# Editing a minibinder against pyridoxine 5'-phosphate oxidase

The target is pyridoxine 5'-phosphate oxidase from Actinomycetes.

Target sequence: MITSSTTFGSDTAHPDTDPTDPLALAKEWLPEHEDGLRPLMALSTTDLDGYPDVRHVLLSAFDGAAFYFNTDVRSRKTAQLESDPRAALALVWPDIGRQLVVQGDVHRVSDEEAASVFQQRSRYLQLLAWVNDDQTARMPLAERRDAWERFAEAHPPGSLLLAPPSWYGYKIAPRRMTFWRGDSDGPSNRLEYRYIANAWTLDRLAG

Starting binder: MRLTFQEVIDEVVEKIDEKYPDDDIDEIEQAAIDLLFTYLPVNNPAAFADGEVDRAEYILDHFKVAWKKYRARR

The predicted pose of the binder on its target:
Amino acid sequence: MITSSTTFGSDTAHPDTDPTDPLALAKEWLPEHEDGLRPLMALSTTDLDGYPDVRHVLLSAFDGAAFYFNTDVRSRKTAQLESDPRAALALVWPDIGRQLVVQGDVHRVSDEEAASVFQQRSRYLQLLAWVNDDQTARMPLAERRDAWERFAEAHPPGSLLLAPPSWYGYKIAPRRMTFWRGDSDGPSNRLEYRYIANAWTLDRLAG
Amino acid sequence: MRLTFQEVIDEVVEKIDEKYPDDDIDEIEQAAIDLLFTYLPVNNPAAFADGEVDRAEYILDHFKVAWKKYRARR
């Protein structure tokens, strides 16, 4: 019998039975993407002056290999990632005492893949991606509502609405994954996996 | 006392179901969003997402889960 909720993805906490594949462990820790609740994650990037920057973004998907998110091309994080395509993310589950930290390389998904994701969003989210930009945000509230109403009327449910040119998708390819679990019976533990020479190397660390 | 994020979600599900008992999720999403943005506290968990699209998608995910559970019970 195995329960991932009490260990790092197995019922045994012995070093000889630790998971060998951190991607499989992450898949086990994350909710079902299509019908589950997608978590907010802290996403850290490098500012153009070399200082770290961070904000929370929605984890759009994890496909067993990479962590996905969508953003507006005009955002500060996009400029940072285009300049320095390295990022870290952190996911926390306070209610069950888990944390996942991932460091990795960022790749822009293809325009076709990003468009496919956009088409799967509801009409409301599609409209929002079109109408919510920095210029519109500077408008008085009444003007913003009028712009929304005009755009929504022009694009009723059932009509084709293509992704805006500002709709970007990114994926983070992990190179280090650190799993933390609180332990009610003793000190917490961390499993840290580093991708070295085309294989994952595991270190057990203090929590 | 202020309602929590989940309590607002659950209340909006009930109001939407009462007003649109025969409609599916795709037909009621705009009405649900209108009520959610009216009643959600400013410090709800979605407020911390960077950008309106992520905030809205987070909120809608929670609404959809609650709505499916509610409809399954009736």
């Amino acid at each position: 019998m195995i329960t991932s909720s009490t260990t790092f993805g197995s019922d045994t906490a012995h070093p000889d039975t630790d998971p060998t594949d951190p991607l499989a462990l992450a898949k086990e820790w994350l909710p079902e993407h299509e019908d589950g609740l997608r978590p907010l994650m802290a996403l850290s990037t490098t500012d153009l002056d070399g200082y770290p920057d961070v904000r929370h973004v929605l984890l759009s998907a994890f496909d067993g290999a990479a962590f996905y998110f969508n953003t507006d091309v005009r955002s500060r994080k996009t400029a940072q990632l285009e300049s320095d395509p390295r990022a870290a993310l952190a996911l926390v589950w306070p209610d069950i005492g888990r944390q996942l930290v991932v460091q990795g390389d960022v790749h822009r998904v293809s325009d076709e893949e990003a468009a496919s994701v956009f088409q799967q969003r509801s009409r409301y989210l599609q409209l929002l991606a079109w109408v919510n930009d920095d210029q519109t945000a500077r408008m008085p509230l009444a003007e913003r509502r009028d712009a929304w109403e005009r755009f929504a009327e022009a694009h009723p449910p059932g009509s084709l609405l293509l992704a805006p040119p500002s709709w970007y998708g990114y994926k983070i390819a992990p190179r280090r994954m650190t799993f933390w679990r609180g332990d009610s019976d003793g000190p917490s533990n961390r499993l840290e996996y580093r991708y070295i020479a085309n294989a994952w190397t595991l270190d057990r660390l203090a929590g | 006392m202020r309602l929590t994020f989940q309590e607002v979600i659950d209340e909006v599900v009930e109001k939407i179901d009462e007003k649109y008992p025969d409609d599916d999720i795709d037909e009621i999403e705009q009405a649900a969003i209108d009520l959610l943005f009216t009643y959600l506290p400013v410090n709800n968990p979605a407020a911390f997402a960077d950008g309106e699209v992520d905030r809205a998608e987070y909120i809608l995910d929670h609404f959809k889960v609650a709505w499916k559970k509610y409809r399954a019970r009736r």

Every structure and binding outcome here comes from a computed prediction, not a measurement.

## Design 1: F37D, F48I, E52F, D61H

Problem: Relative to its parent, the starting binder, is this design predicted to bind more tightly or more loosely?

Solution: Far more loosely, so the parent stays. In the parent, E52 in helix 3 rests against target L128 and N132, D61 forms a salt bridge with target R38, and both phenylalanines only graze the target. The design has no reliable pose, so no single edit can be blamed.

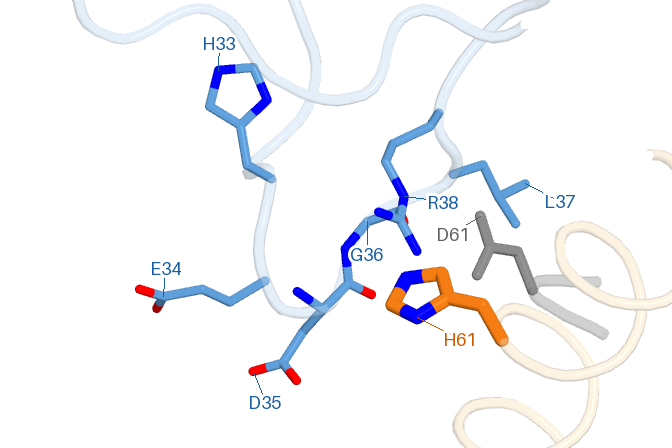
D61H overlaid on the parent's pose near target D35, L37 and R38, with the old side chain gray, the new one orange and target residues blue. Each close-up shows one of several predicted models, with close polar atoms joined by dashes; the text goes by what most predictions agree on, which may be fewer bonds.

## Design 2: E29R, D50E, L60K, K68N

Problem: Is any binding benefit predicted from these edits?

Solution: None; they are a large liability. The parent's E29 hydrogen-bonds to target S122, L60 touches target L125, and D50 and K68 pair with target K77 and D35, respectively. Three edits change charge, which may upset these contacts, but the design cannot be placed with confidence.

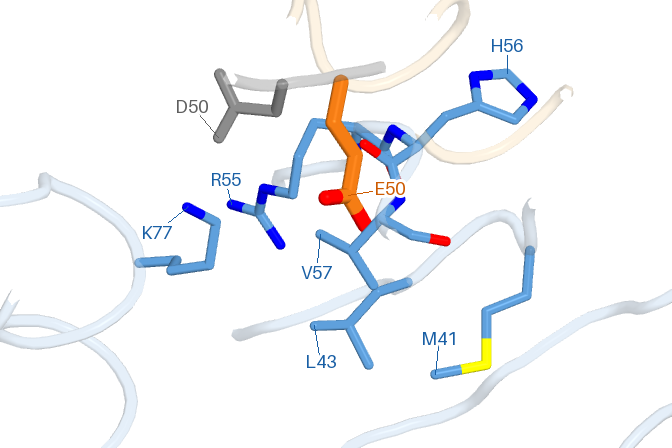
D50E overlaid on the parent's pose, beside target R55, H56 and K77.

## Design 3: V53K, D54V

Problem: Is this pair bad news for predicted binding?

Solution: Yes, it suffers greatly. In helix 3, K53 keeps valine's contact with target L128 but loses A129. V54 touches target V57 and cannot make the aspartate's hydrogen bond to the backbone of target L58. The binder shifts, and its neighbouring loop loses contacts with target L40, R55 and H56.

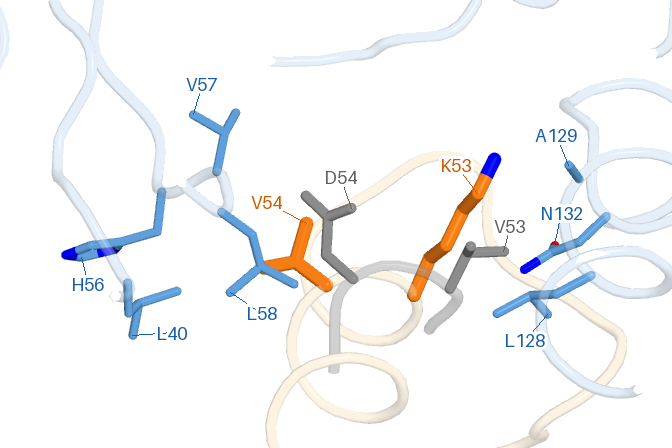
V53K and D54V near target V57, L58, L128 and A129, with the parent overlaid on the new pose.

## Design 4: D54L, E57D

Problem: Which tag fits this design's predicted binding: better, worse or tie?

Solution: Worse, by far. Leucine cannot make D54's hydrogen bond. The parent's E57 bridges target R38 and R121, and the shorter aspartate may struggle to reach both, though there is no dependable pose to confirm this.

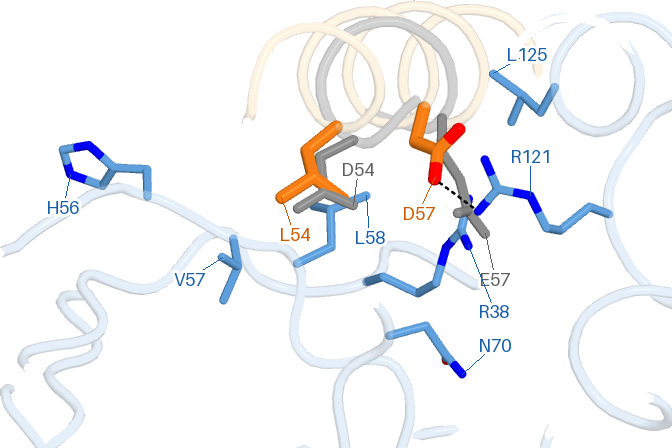
E57D and D54L with target R38, L58 and R121.

## Design 5: E52L, D54K, A56S, D61A

Problem: Should we expect a tighter or a looser binder than the parent?

Solution: A much looser one is predicted, with no trustworthy pose. Helix 3 loses three acids, including those that bond to target R38 and the L58 backbone, and gains a lysine. That plausibly suits this arginine-bearing surface poorly.

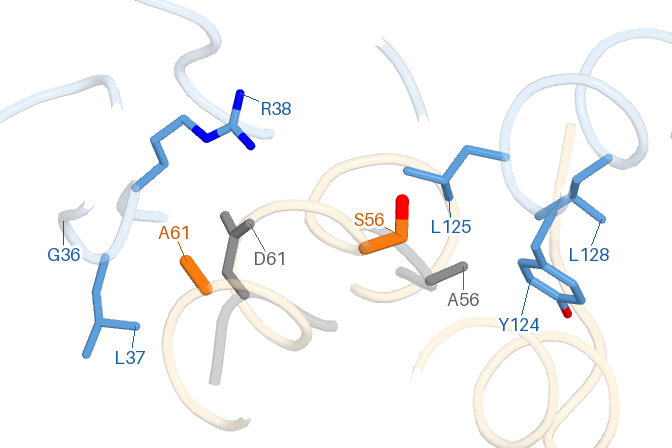
D61A and A56S overlaid on the parent's pose, near target R38, Y124, L125 and L128.

## Design 6: Q30Y, D50G, E52Q, A56Y

Problem: Does predicted binding gain anything from these edits?

Solution: No, they are a liability. Both tyrosines lie against target Y124, and Y56 also meets target L128, but the binder shifts. G50 gives up the aspartate's hold on target R55, H56 and K77, and Q52 loses steady contact. The aromatic packing apparently cannot compensate.

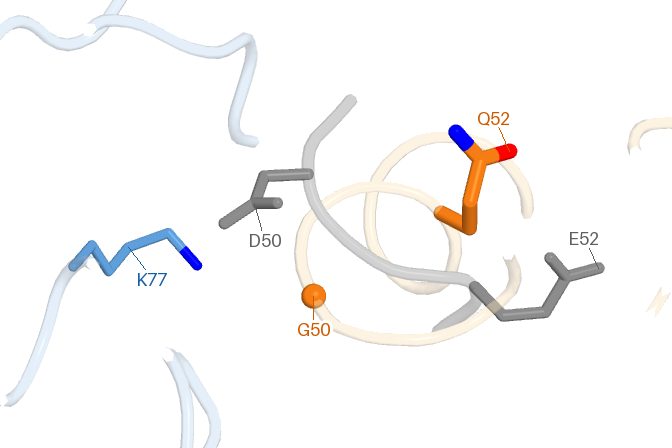
D50G and E52Q with target K77, the parent overlaid on the new pose.

## Design 7: G51D, V53Y

Problem: Do these edits spell trouble for binding?

Solution: No, good news: predicted binding rises, and this design becomes the parent. Y53 keeps valine's contacts with target L128 and A129 and adds L125 and W167. Binder E29 and L60 also gain contacts with target Y124. The larger ring probably fills the hydrophobic patch better, though D51 may contribute from the loop despite having no steady contact.

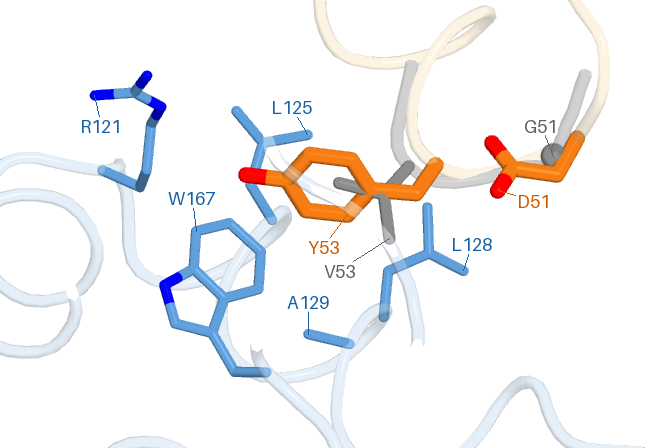
V53Y and G51D with target L125, L128, A129 and W167.

## Design 8: E29H, D54L

Problem: Against the new parent, is the prediction better, worse or a tie?

Solution: Worse. In helix 2, H29 still touches target S122 but loses the glutamate's hydrogen bonds to it and to the target Y124 backbone. L54 sits against target V57 and L58 without the backbone bond. Packing alone seems a poor substitute for these polar contacts.

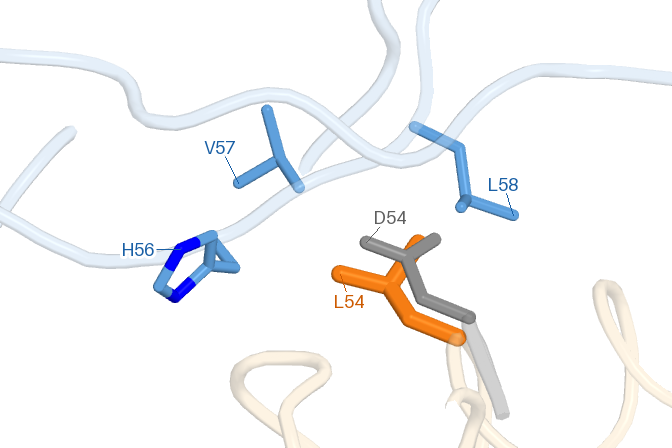
D54L beside target H56, V57 and L58.

## Design 9: P45A, D61E

Problem: Is modelled binding tighter or looser than the parent's?

Solution: Looser. E61 keeps the salt bridge to target R38 and adds a bond to its backbone, so its contacts do not explain the decline. Elsewhere, binder D50 and D51 gain contacts, but E29 leaves target Y124 and A49 leaves target L40. Removing the proline may loosen the loop.

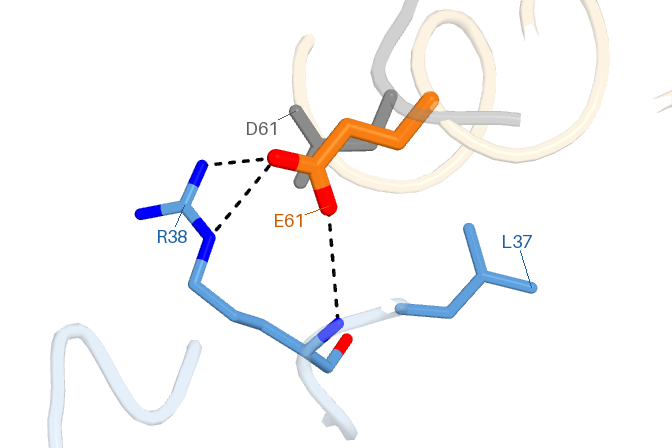
D61E beside target L37 and R38.

## Design 10: F37D, A49I

Problem: Is there a predicted benefit from this pair?

Solution: None; it is a liability. D37 loses the phenylalanine's faint touch on target Y124, while I49 meets target L40 just as alanine does. These small contact changes do not explain the result.

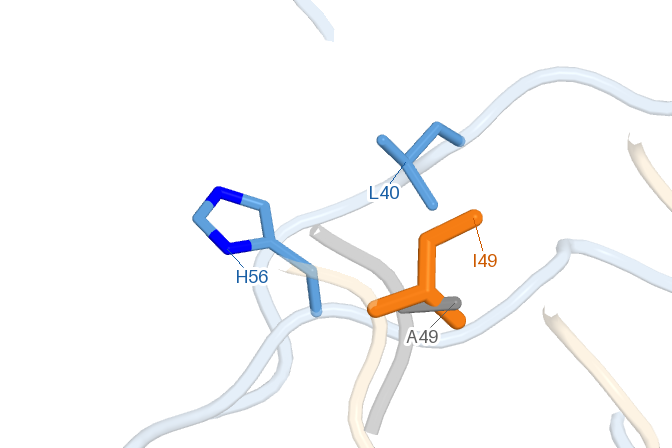
A49I beside target L40 and H56.

## Design 11: Q30Y, E57Q

Problem: Are these edits bad news for binding?

Solution: No, the news is neutral: predicted binding is about the same, and the parent stays. Q57 trades salt bridges with target R38 and R121 for a hydrogen bond to R121, while still lying against target L58 and L125. Y30 keeps target Y124 and adds L127, which may offset the lost charge.

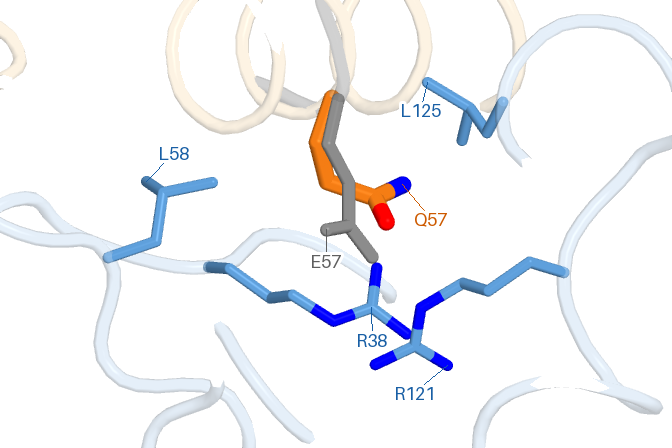
E57Q among target R38, L58, R121 and L125.

## Design 12: F37L, D50N, Y53F, L60K

Problem: Better, worse or tie: which describes the predicted binding?

Solution: Worse, by a wide margin. N50 keeps the backbone bond with target H56 but loses the salt bridge to target K77. K60 leaves target Y124 and L125 and brings its positive charge near target R38. F53 retains the ring's packing, so the charge changes are likelier culprits, though neither is isolated.

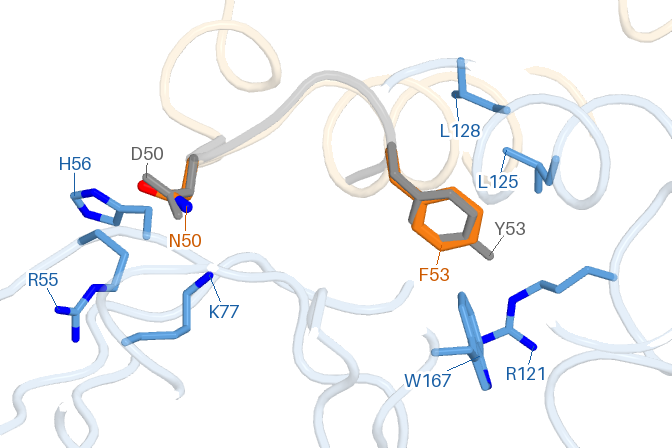
Y53F and D50N with target H56, K77, L125 and W167.

## Design 13: A56V, L60K

Problem: Is this design expected to hold the target more tightly or more loosely than the parent?

Solution: More loosely. V56 makes firmer contact with target L128, but K60 keeps only L125 of the leucine's target partners, and binder E29 loses its bond to the target Y124 backbone. Lysine probably suits this hydrophobic surface less well than leucine.

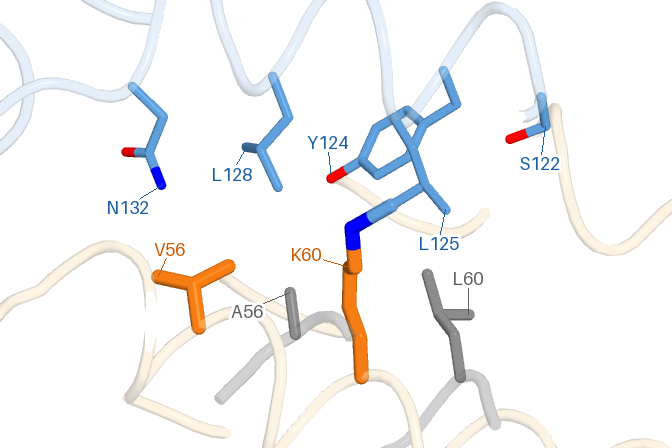
L60K and A56V near target Y124, L125 and L128.

## Design 14: L40E, D50E

Problem: Do these edits bring any binding benefit?

Solution: Yes, a predicted benefit, and both are carried forward. E50 preserves the aspartate's contacts with target R55, H56 and K77. Binder F48 now meets target H56 and D54 meets target V57, although L60 leaves target Y124. The longer acid may let the loop settle better, but binder E40, which has no steady contact, could help through overall charge.

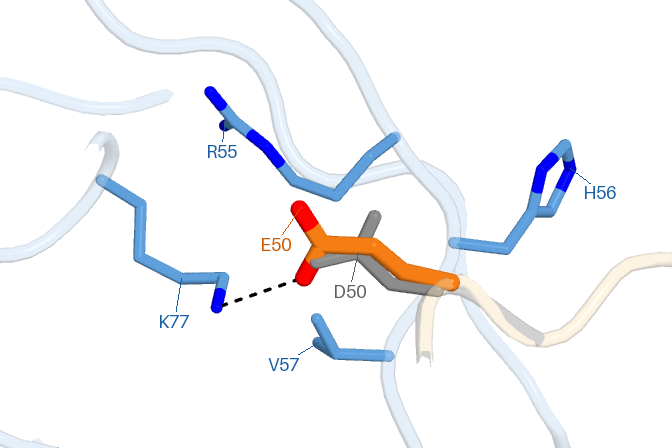
D50E beside target R55, H56, V57 and K77.

## Design 15: I33L, A49L, Y53F, D54E

Problem: Does this set harm predicted binding?

Solution: Yes, severely. L33, F53 and E54 all keep the parent's contacts. L49 spreads from target L40 onto H56, V57 and L58, while binder E50 loses its backbone bond with target H56. The bulkier residue may push the loop off the target's strand, though the other edits could share the blame.

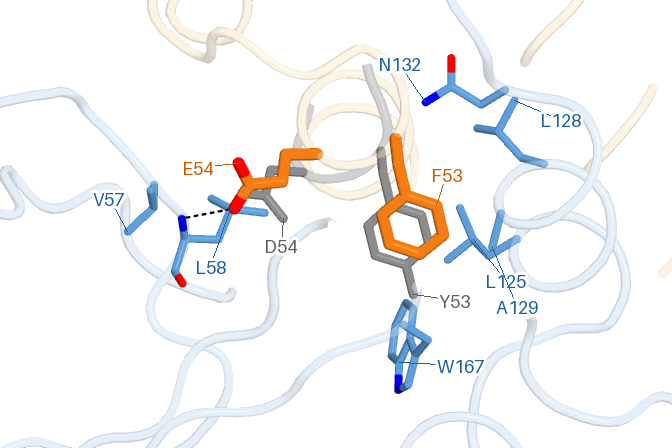
Y53F and D54E with target V57, L58, L125 and W167.

## Design 16: Y20H, D34E, F37D, N44D

Problem: Would you tag this design's predicted binding as better, worse or a tie?

Solution: Better, and it becomes the parent. In helix 2, E34 brushes target R145 and D37 loses a faint touch on target Y124. Loop residues H20 and D44 make no steady contact. Unedited Q30 gains packing and a hydrogen bond with target W148, L60 regains target Y124, and F48 leaves target H56. The benefit looks indirect and cannot be assigned to one edit.

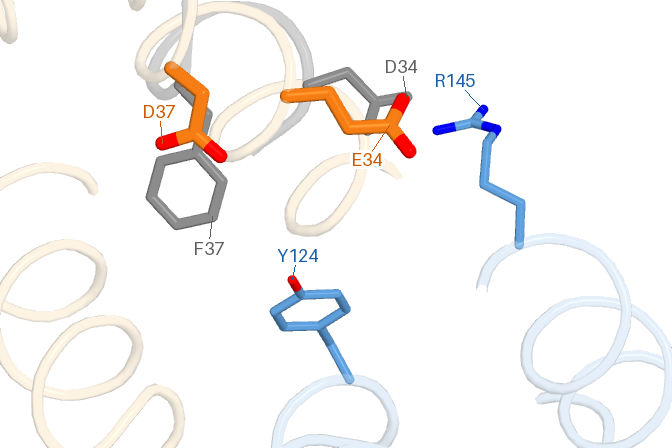
D34E and F37D near target Y124 and R145.

## Design 17: A49L, D54V

Problem: Compared with the parent, is predicted binding tighter or looser?

Solution: Far looser, with no reliable pose, so the parent stays. Valine cannot hydrogen-bond to the target L58 backbone, and leucine adds bulk where A49 meets target L40. Either could unseat the binder.

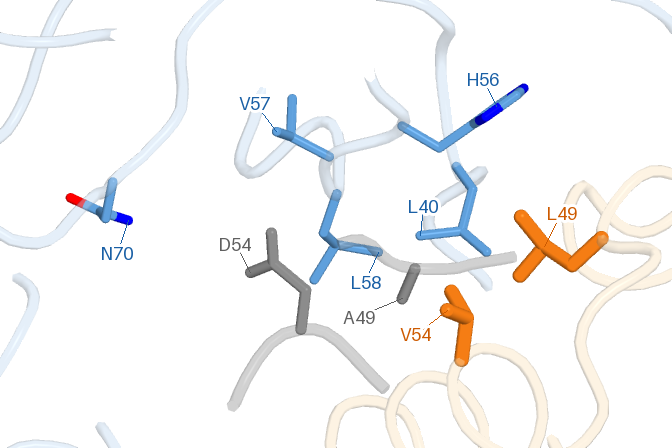
D54V and A49L overlaid on the parent's pose, near target L40, H56, V57 and L58.

## What this target wants from a binder

Design 16 is the best overall and is predicted to bind far better than the start. It carries Y20H, D34E, F37D, L40E, N44D, D50E, G51D and V53Y.

Final binder: MRLTFQEVIDEVVEKIDEKHPDDDIDEIEQAAIELLDTYEPVNDPAAFAEDEYDRAEYILDHFKVAWKKYRARR

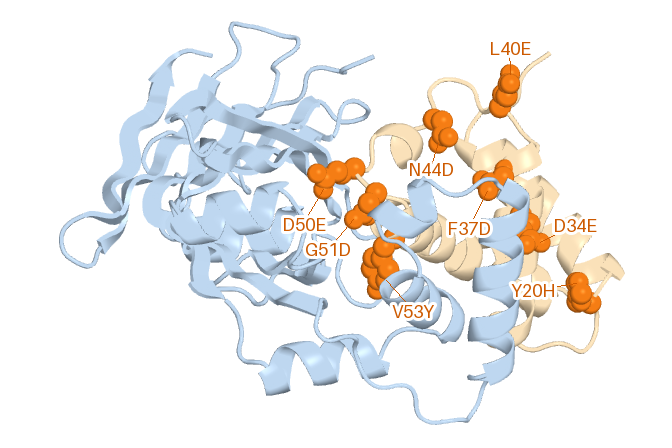
The final complex, with the target pale blue, the binder pale orange and side chains that differ from the start as orange spheres.

The predictions favor acids at the target's basic residues and exposed backbone. Binder E50 pairs with target R55 and K77 while its backbone bonds to target H56, and D54 bonds to the target L58 backbone. Binder E57 and D61 pair with target R38, and E57 also with target R121, although Q57 is tolerated alongside Q30Y.

They also favor covering the target's hydrophobic surfaces. Binder Y53 lays its ring on target L125, A129 and W167, while aliphatic I33 and L60 meet target Y124. Beside them, polar E29 and Q30 hydrogen-bond to target S122 and W148, respectively. A small A49 and aromatic Y58 cover target L40, and H62 and V65 cover target L37.

The predictions disfavor every design that replaces binder D54, enlarges A49, removes the charge at 50, turns Y53 into phenylalanine or puts lysine at 60. These edits always come with others, so they are cautions rather than isolated effects. Context matters: D50E and F37D each appear in losing designs, yet both belong to the final binder.